# Substitutions in a minibinder designed against a Bacteroidia acetyltransferase

The target was an acetyltransferase from Bacteroidia, possibly a single domain of the full protein.

Target sequence: MVRYVKNAALDVFQTRQLRLMIDAHKVHEVPVTVGMIDLFDFDPFHNRAGLGIMVNQEWRGRGVAASALKLFMSYAFSTLGLHQLYCHISESNTASIKLFESAGFTLVGVKQEWLKTSKGYEDELMFQCFRPSSR

Starting binder, 79 residues: MKKPYQATMAVLFNKNGLEYGIFDENNEEIAEGELFMPDDVIPHITAVFLEGDTLEELEKEAEEYLKEALEELKELRKR

Computed backbone of the complex, before any changes:
Amino acid sequence: MVRYVKNAALDVFQTRQLRLMIDAHKVHEVPVTVGMIDLFDFDPFHNRAGLGIMVNQEWRGRGVAASALKLFMSYAFSTLGLHQLYCHISESNTASIKLFESAGFTLVGVKQEWLKTSKGYEDELMFQCFRPSSR
Amino acid sequence: MKKPYQATMAVLFNKNGLEYGIFDENNEEIAEGELFMPDDVIPHITAVFLEGDTLEELEKEAEEYLKEALEELKELRKR
């Protein structure tokens, strides 16, 4: 059964953001919402946007985040016409760093002591990924 | 019981229909495609866990899912 949600933020060119729910299931089982993917600061003039993804812990390690990310990147590059995507990841979020690096993102900057945590301050890393050549 | 062939199919539903990619356990893409159905569908992503005793059975499972998903979209549009 296809999950259908009406009237969400379809016009990313006006709102400059797009949030998609991520569902997961085995074939013939009922889909369960397990996370989201978020496109933010969409800039159709410079053809760039920020990207974030979150998958609930009980669903991690099953390829959900990786497959959703790669498919969404293809959509963003081809359908939305973006030249590049970027993301901001806490230095301590090793899982997200690995996820985005495996998807082709590379480190481009570090905001020192950007994030206050219960254990002090930690850096925020910035990564980017360019649209692949048409071949 | 875990079958010998495993993959994750990501399906993106949008106003142009659906797009999909099938990824192996190393998250490497082994298949992709599009099925066009223009209209106002709110985009979302579904991860579908596929398995099979052979690669052919896994591929057939993916094809059956996509066919059913497309037919459900067509039925919604008739309303």
């Amino acid at each position: 059964m296809v999950r259908y949600v009406k009237n969400a933020a379809l016009d990313v060119f006006q709102t400059r953001q797009l949030r998609l729910m991520i569902d997961a299931h085995k074939v013939h089982e009922v889909p369960v919402t397990v996370g989201m993917i978020d496109l933010f600061d969409f800039d159709p003039f410079h053809n760039r946007a920020g990207l974030g993804i979150m998958v609930n812990q009980e669903w991690r390690g099953r390829g959900v985040a990786a497959s959703a990310l790669k498919l969404f990147m293809s959509y963003a590059f081809s359908t939305l016409g973006l030249h590049q995507l970027y993301c901001h990841i806490s230095e301590s979020n090793t899982a997200s760093i690995k996820l985005f690096e495996s998807a082709g993102f590379t480190l481009v900057g570090v905001k020192q002591e950007w994030l206050k945590t219960s254990k002090g301050y930690e850096d925020e890393l910035m990564f980017q990924c360019f649209r692949p050549s048409s071949r | 019981m875990k079958k010998p062939y495993q993959a994750t199919m990501a399906v993106l539903f949008n106003k142009n229909g659906l797009e999909y990619g099938i990824f192996d356990e190393n998250n490497e893409e082994i298949a992709e495609g599009e099925l066009f159905m223009p209209d106002d569908v709110i985009p979302h992503i579904t991860a579908v866990f596929l398995e099979g005793d052979t690669l052919e059975e896994l591929e057939k499972e993916a094809e059956e899912y996509l066919k059913e998903a497309l037919e459900e979209l067509k039925e919604l549009r008739k309303r």

The site comprised an exposed strand edge around target residues L20 to K26 and the neighboring helical surface from V64 to T79. In the starting complex, binder strand 4 paired with that edge, while strands 1 and 2 lay against the helix. All structures and effects described here came from structure prediction, and binding was never measured.

Each candidate was built from the working design, the best sequence up to that point, and compared with it.

## Candidate 1: A31G

Binder A31, in strand 3, had no persistent contact with the target. In the modelled complex, A31G was an affinity-neutral change and was not kept. Glycine made no contact either, and binder N14 lost its packing against target Y75. The methyl group at 31 appeared dispensable.

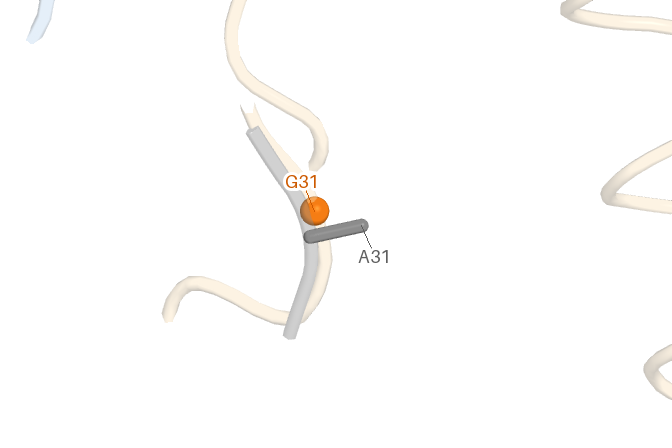
A31G, with the old side chain gray and the new one orange; target residues, blue in the close-ups, were too distant to be drawn here. Each close-up shows one of several predicted models, with close polar atoms joined by dashes; only those that persist from model to model count as bonds in the text.

## Candidate 2: V41A and V48I

Binder V41, in a loop, touched target Y4, and V48, in strand 4, touched target V27. With both substitutions, the binder was predicted to track the working design closely, and neither was adopted. A41 no longer held Y4, while I48 still met V27. Binder E51 gained a salt bridge to target K26, but binder Y65 lost its hydrogen bond to target H25, so gains and losses may have cancelled.

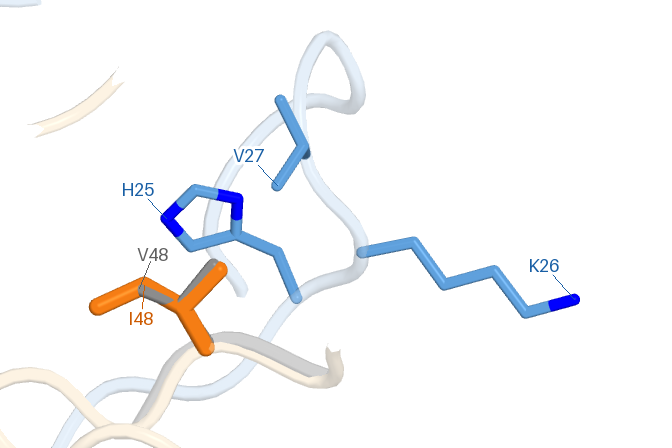
V48I with target H25, K26 and V27.

## Candidate 3: N14L and A47V

Binder N14, in strand 1, rested against target Y75. A47, in strand 4, formed backbone hydrogen bonds with target D23 and H25 and touched A24 and V64. The candidate was predicted to bind more strongly and became the working design.

L14 still met Y75, and V47 kept the backbone bonds and V64, though not A24. Binder T8 and E19 gained hydrogen bonds to target S67 and T79, respectively. Leucine plausibly suited an aromatic neighbor, and β-branched valine favors strands, but their contributions could not be separated.

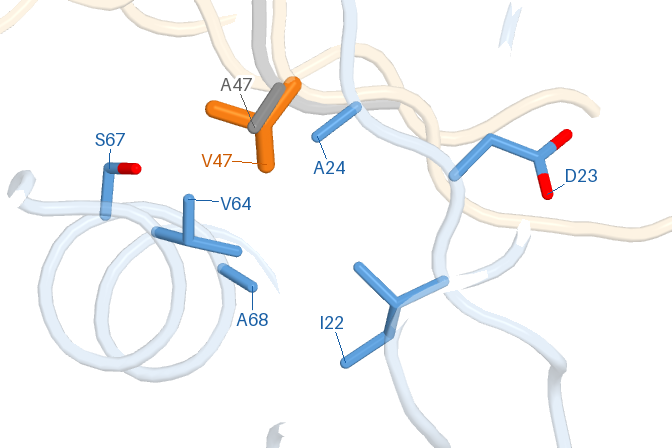
A47V with target I22, D23, A24, V64, S67 and A68.

## Candidate 4: N27Q and V47G

Binder N27, in a loop, touched target A66 and K70, with a backbone hydrogen bond to the latter. V47 paired with the target strand and lay against V64. The variant showed reduced predicted binding and was dropped.

Q27 added a hydrogen bond to target S67. G47 kept the backbone pairing but lost V64, and binder V48 lost target V27. Glycine may have left a cavity and loosened the strand, although it was not tested alone.

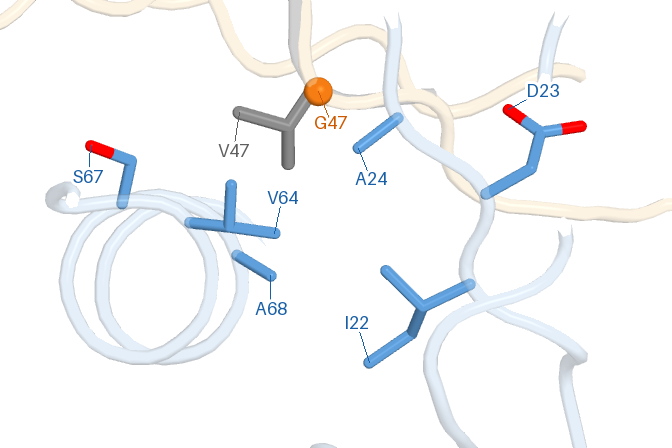
V47G with target I22, D23, A24, V64, S67 and A68.

## Candidate 5: E34Y and F49T

Binder E34, in strand 3, had no lasting target contact. F49, in strand 4, nestled among target A24, H25, K26, W59, R62 and V64, with a backbone bond to H25. The pair was affinity-reducing in the model and was discarded.

Y34 found no partner, and T49 retained only the backbone bond and K26. Threonine was probably too small to fill the space the phenyl ring had occupied, though Y34 may also have contributed.

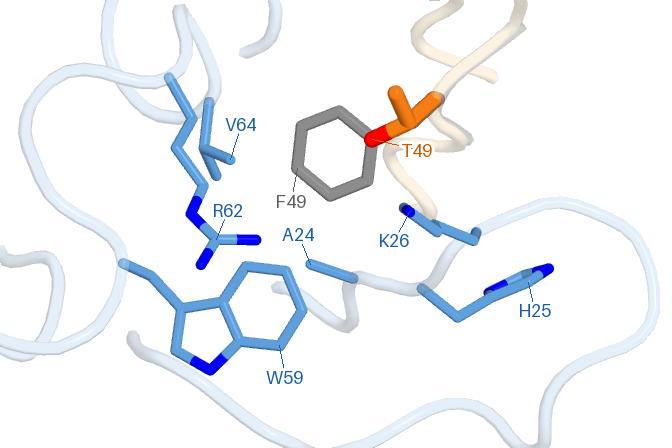
F49T with target A24, H25, K26, W59, R62 and V64.

## Candidate 6: E34P

Binder E34, which did not engage the target, was now replaced alone. With E34P, the binder was expected to underperform the working design, so glutamate stayed. P34 also made no stable contact, and binder V48 merely gained target H25. The contacts did not explain the decline. Proline lacks a backbone NH and may have disturbed strand 3 at this point.

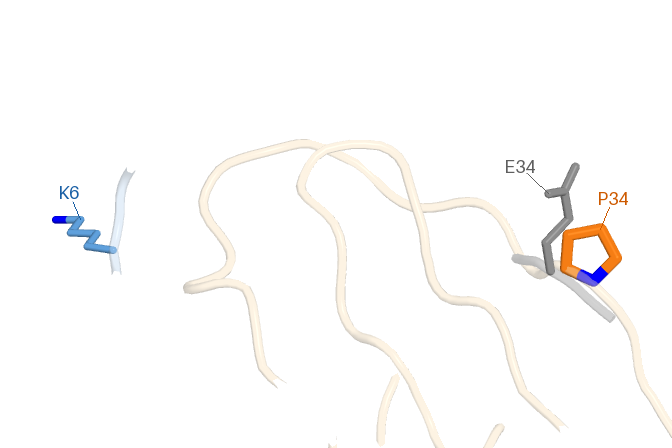
E34P with target K6.

## Candidate 7: L12I

Binder L12, in strand 1, lay against target L71 and Y75. The L12I binder was computed to bind more weakly and was set aside. I12 kept both partners and also reached target L20, so no lost contact accounted for the result. Branching nearer the backbone may have fitted this hydrophobic patch less comfortably.

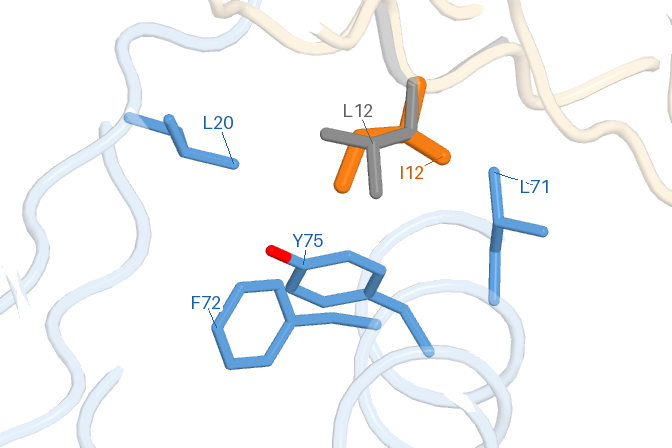
L12I with target L20, L71, F72 and Y75.

## Candidate 8: E19D

Binder E19, in strand 2, hydrogen-bonded to target T79. The E19D variant showed essentially unchanged predicted binding, and E19 was retained. The shorter aspartate lost the bond and only grazed target L71 and Y75, suggesting that the link to T79 contributed little.

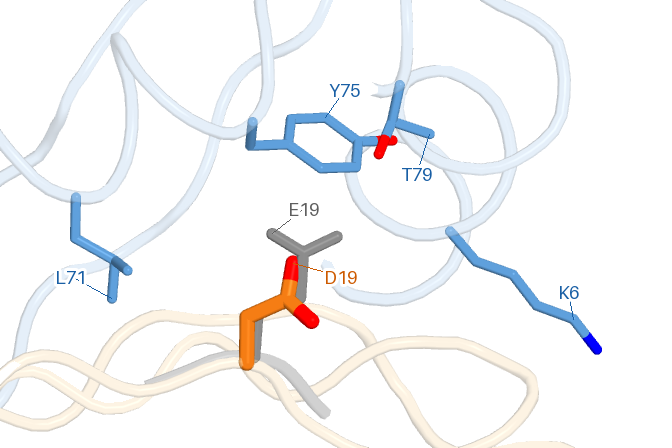
E19D with target K6, L71, Y75 and T79.

## Candidate 9: V41P

In the working design, binder loop residue V41 no longer had a consistent target contact. V41P was a predicted affinity-enhancing change and was carried forward. P41 made no contact either, leaving the gain unexplained by the interface. Proline restricts the backbone and may have steadied the loop leading into strand 4.

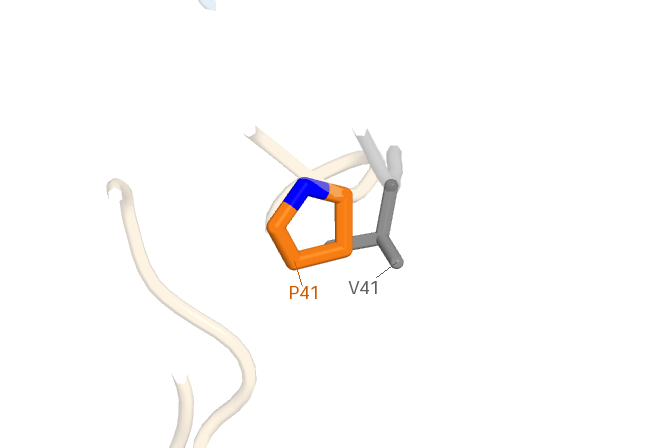
V41P, with no target residue near enough to be drawn.

## Candidate 10: A10M

Binder A10, in strand 1, sat against target S67 and L71. With A10M, the binder was predicted to fall far below the working design, and the substitution was rejected. The complex could not be modelled reliably, so no new contacts could be assigned. Methionine probably needed more room than existed between the strand and the target helix.

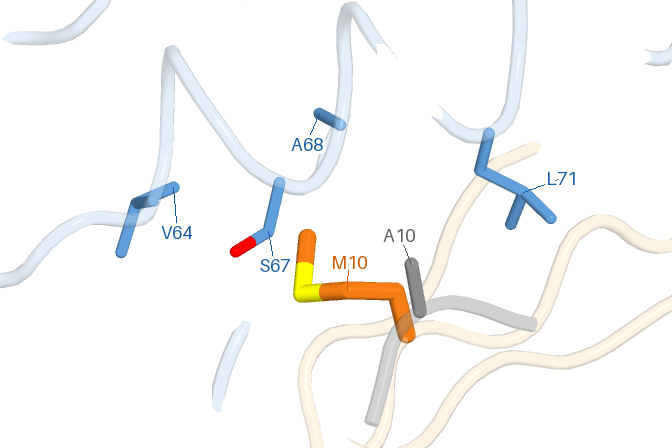
A10M with target V64, S67, A68 and L71.

## Candidate 11: V47L and L50I

Binder V47 touched target V64 and paired with D23 and H25, while L50, also in strand 4, only brushed target V27. This candidate was predicted to bind more weakly and was not pursued.

L47 kept the pairing and touched target I22, A24, V64 and A68, while I50 remained marginal. However, the binder lost the hydrogen bonds from T8 to target S67 and from Y65 to target H25, along with the F49 contact to target R62. Binder N27 bonded to S67 instead. Leucine may have crowded the interface and shifted its neighbors, though L50I could share responsibility.

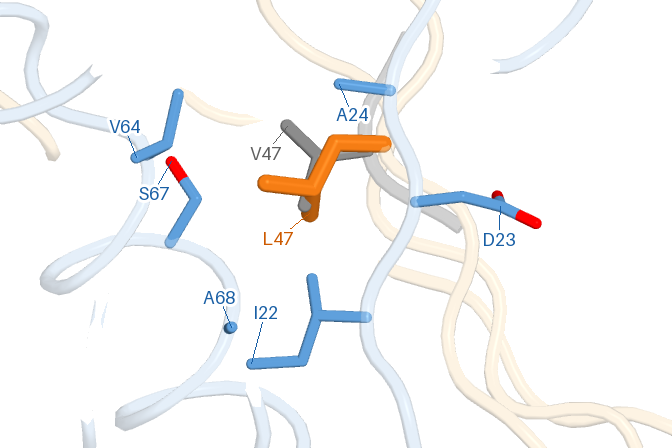
V47L with target I22, D23, A24, V64, S67 and A68.

## Candidate 12: F36P

Binder F36, in strand 3, had no sustained contact with the target. The F36P variant showed improved predicted binding and became the working design. P36 likewise stayed out of the interface. Binder K15 gained a contact with target N7, and T8 lost its bond to target S67. This exchange offered no clear explanation, but proline may have helped shape the approach to the following loop.

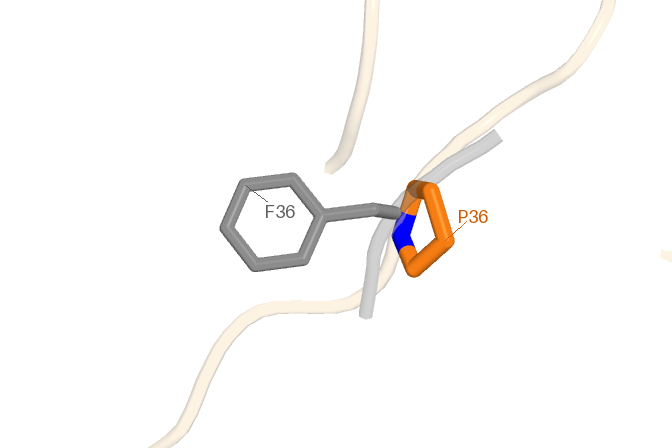
F36P, with no target residue within drawing range.

## Candidate 13: T46S

Binder T46, in strand 4, both hydrogen-bonded to target D23 and leaned against it. T46S was affinity-neutral in the prediction and was not adopted. Serine preserved the hydrogen bond without the packing, so the threonine methyl seemed to add little.

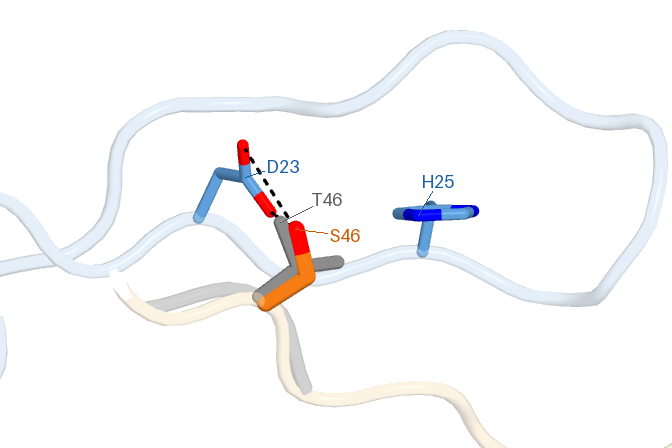
T46S with target D23 and H25.

## Candidate 14: P43I and V47F

Binder loop residue P43 lightly touched target L20, and V47 paired with the target strand beside V64. With both substitutions, the binder was expected to underperform the working design by a wide margin, and both were discarded. No dependable binding arrangement emerged. A phenyl ring may have overfilled the space at 47, consistent with the leucine candidate, but losing the loop proline could also have mattered.

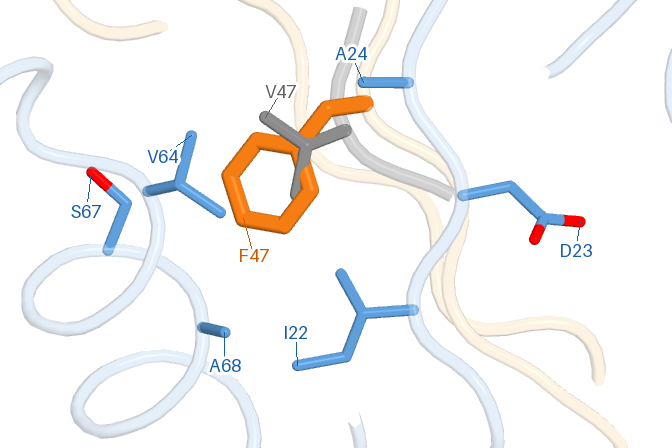
V47F with target I22, D23, A24, V64, S67 and A68.

## Candidate 15: G21A and N27Q

Binder G21, in strand 2, skimmed target L71. N27 touched target A66 and formed a backbone hydrogen bond to K70. The candidate was computed to bind more strongly, and both substitutions were carried forward.

A21 still only skimmed L71. Q27 kept the earlier contacts and added hydrogen bonds to target S67 and K70. Binder T8 regained S67, while K15 lost target N7 and T46 lost its hold on target D23. The longer amide may have reached the helix more easily, and alanine may have stiffened strand 2, but neither was isolated. The result also made V47G the likelier liability in candidate 4, which shared N27Q.

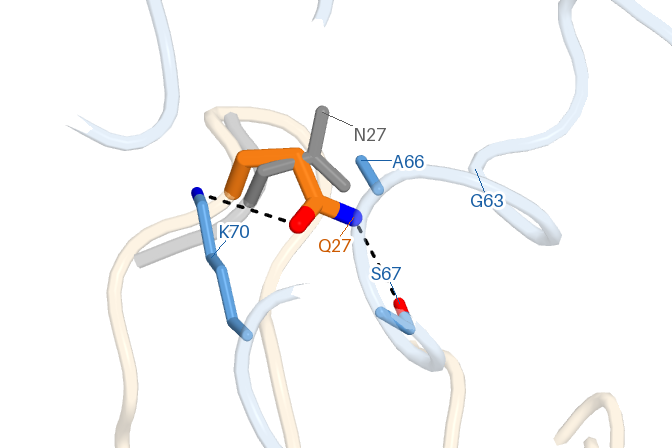
N27Q with target G63, A66, S67 and K70.

## Candidate 16: T46S

In the updated working design, binder T46 made only glancing contact with target D23 and H25. The T46S variant again showed unchanged predicted binding, and threonine stayed. S46 restored the hydrogen bond to D23, but binder I45 lost target I22 and binder Y65 lost its bond to H25. Either small hydroxyl side chain appeared acceptable.

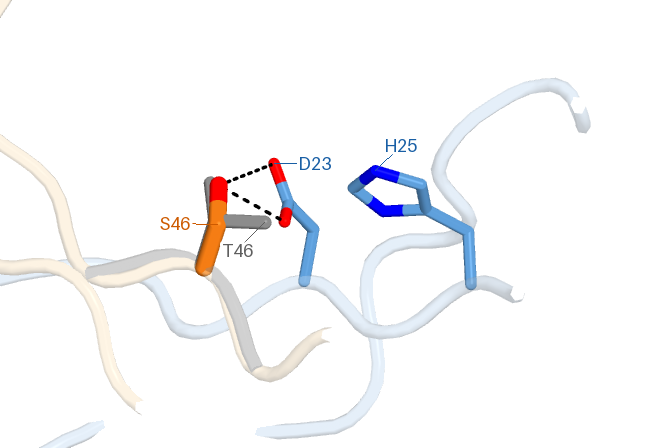
T46S with target D23 and H25.

## Candidate 17: Y20L and F49E

Binder Y20, in strand 2, had only slight contact with target L71. F49 still occupied the pocket formed by target A24, H25, K26, W59, R62 and V64. The pair was predicted to be affinity-reducing and was not kept.

L20 of the binder remained peripheral. E49 kept the backbone bond and K26 and formed a salt bridge with R62, but gave up the remaining packing. Binder Q27 also lost its side-chain hydrogen bonds. As with threonine, removing the ring was the likely cost, which the charge pair apparently did not repay, though Y20L was not tested separately.

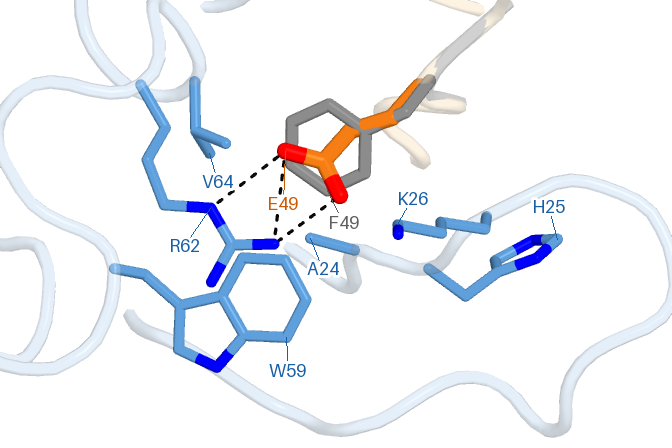
F49E with target A24, H25, K26, W59, R62 and V64.

## The final design

The best design overall was candidate 15, carrying N14L, G21A, N27Q, F36P, V41P and A47V. Its predicted binding was far better than that of the starting binder, and its interface was modelled with confidence.

Final sequence: MKKPYQATMAVLFLKNGLEYAIFDENQEEIAEGELPMPDDPIPHITVVFLEGDTLEELEKEAEEYLKEALEELKELRKR

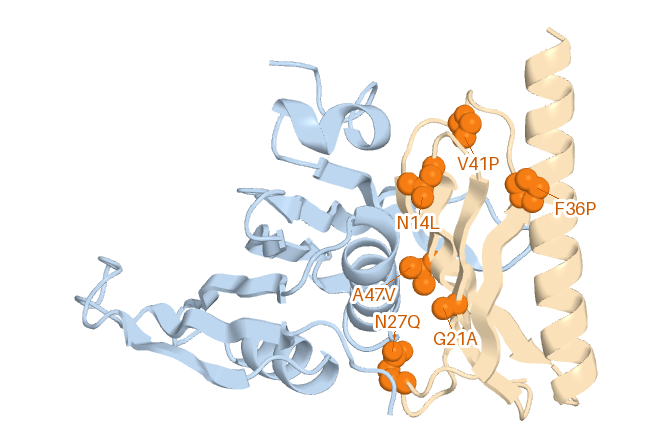
The final complex, with the target pale blue, the binder pale orange and the side chains that differ from the start as orange spheres.

## What this target wanted from a binder

The predictions favored a binder strand paired with the target's edge, through backbone bonds from binder I45, V47 and F49 to target M21, D23 and H25. Hydrophobic side chains accompanied that pairing: I45 against target L20, I22, A68 and F72, a compact valine at 47 against V64, and an aromatic ring at 49 beside W59 and R62. Binder V48 and E61 touched target V27, and binder Y65 bonded to H25.

Along the target helix, the favored binder had a small alanine at 10 and leucines at 12 and 14 facing target L71 and Y75. Binder F23 lay against target S67 and K70, with polar T8 and Q27 supplying hydrogen bonds there. Positions 19, 31 and 46 tolerated the conservative substitutions tried. Proline was favored at 36 and 41, outside direct contact, but disfavored at 34.

The predictions argued against methionine at 10 and isoleucine at 12. Less directly, since those candidates carried paired substitutions, they also argued against glycine or larger residues at 47 and against trading the ring at 49 for a polar or charged group.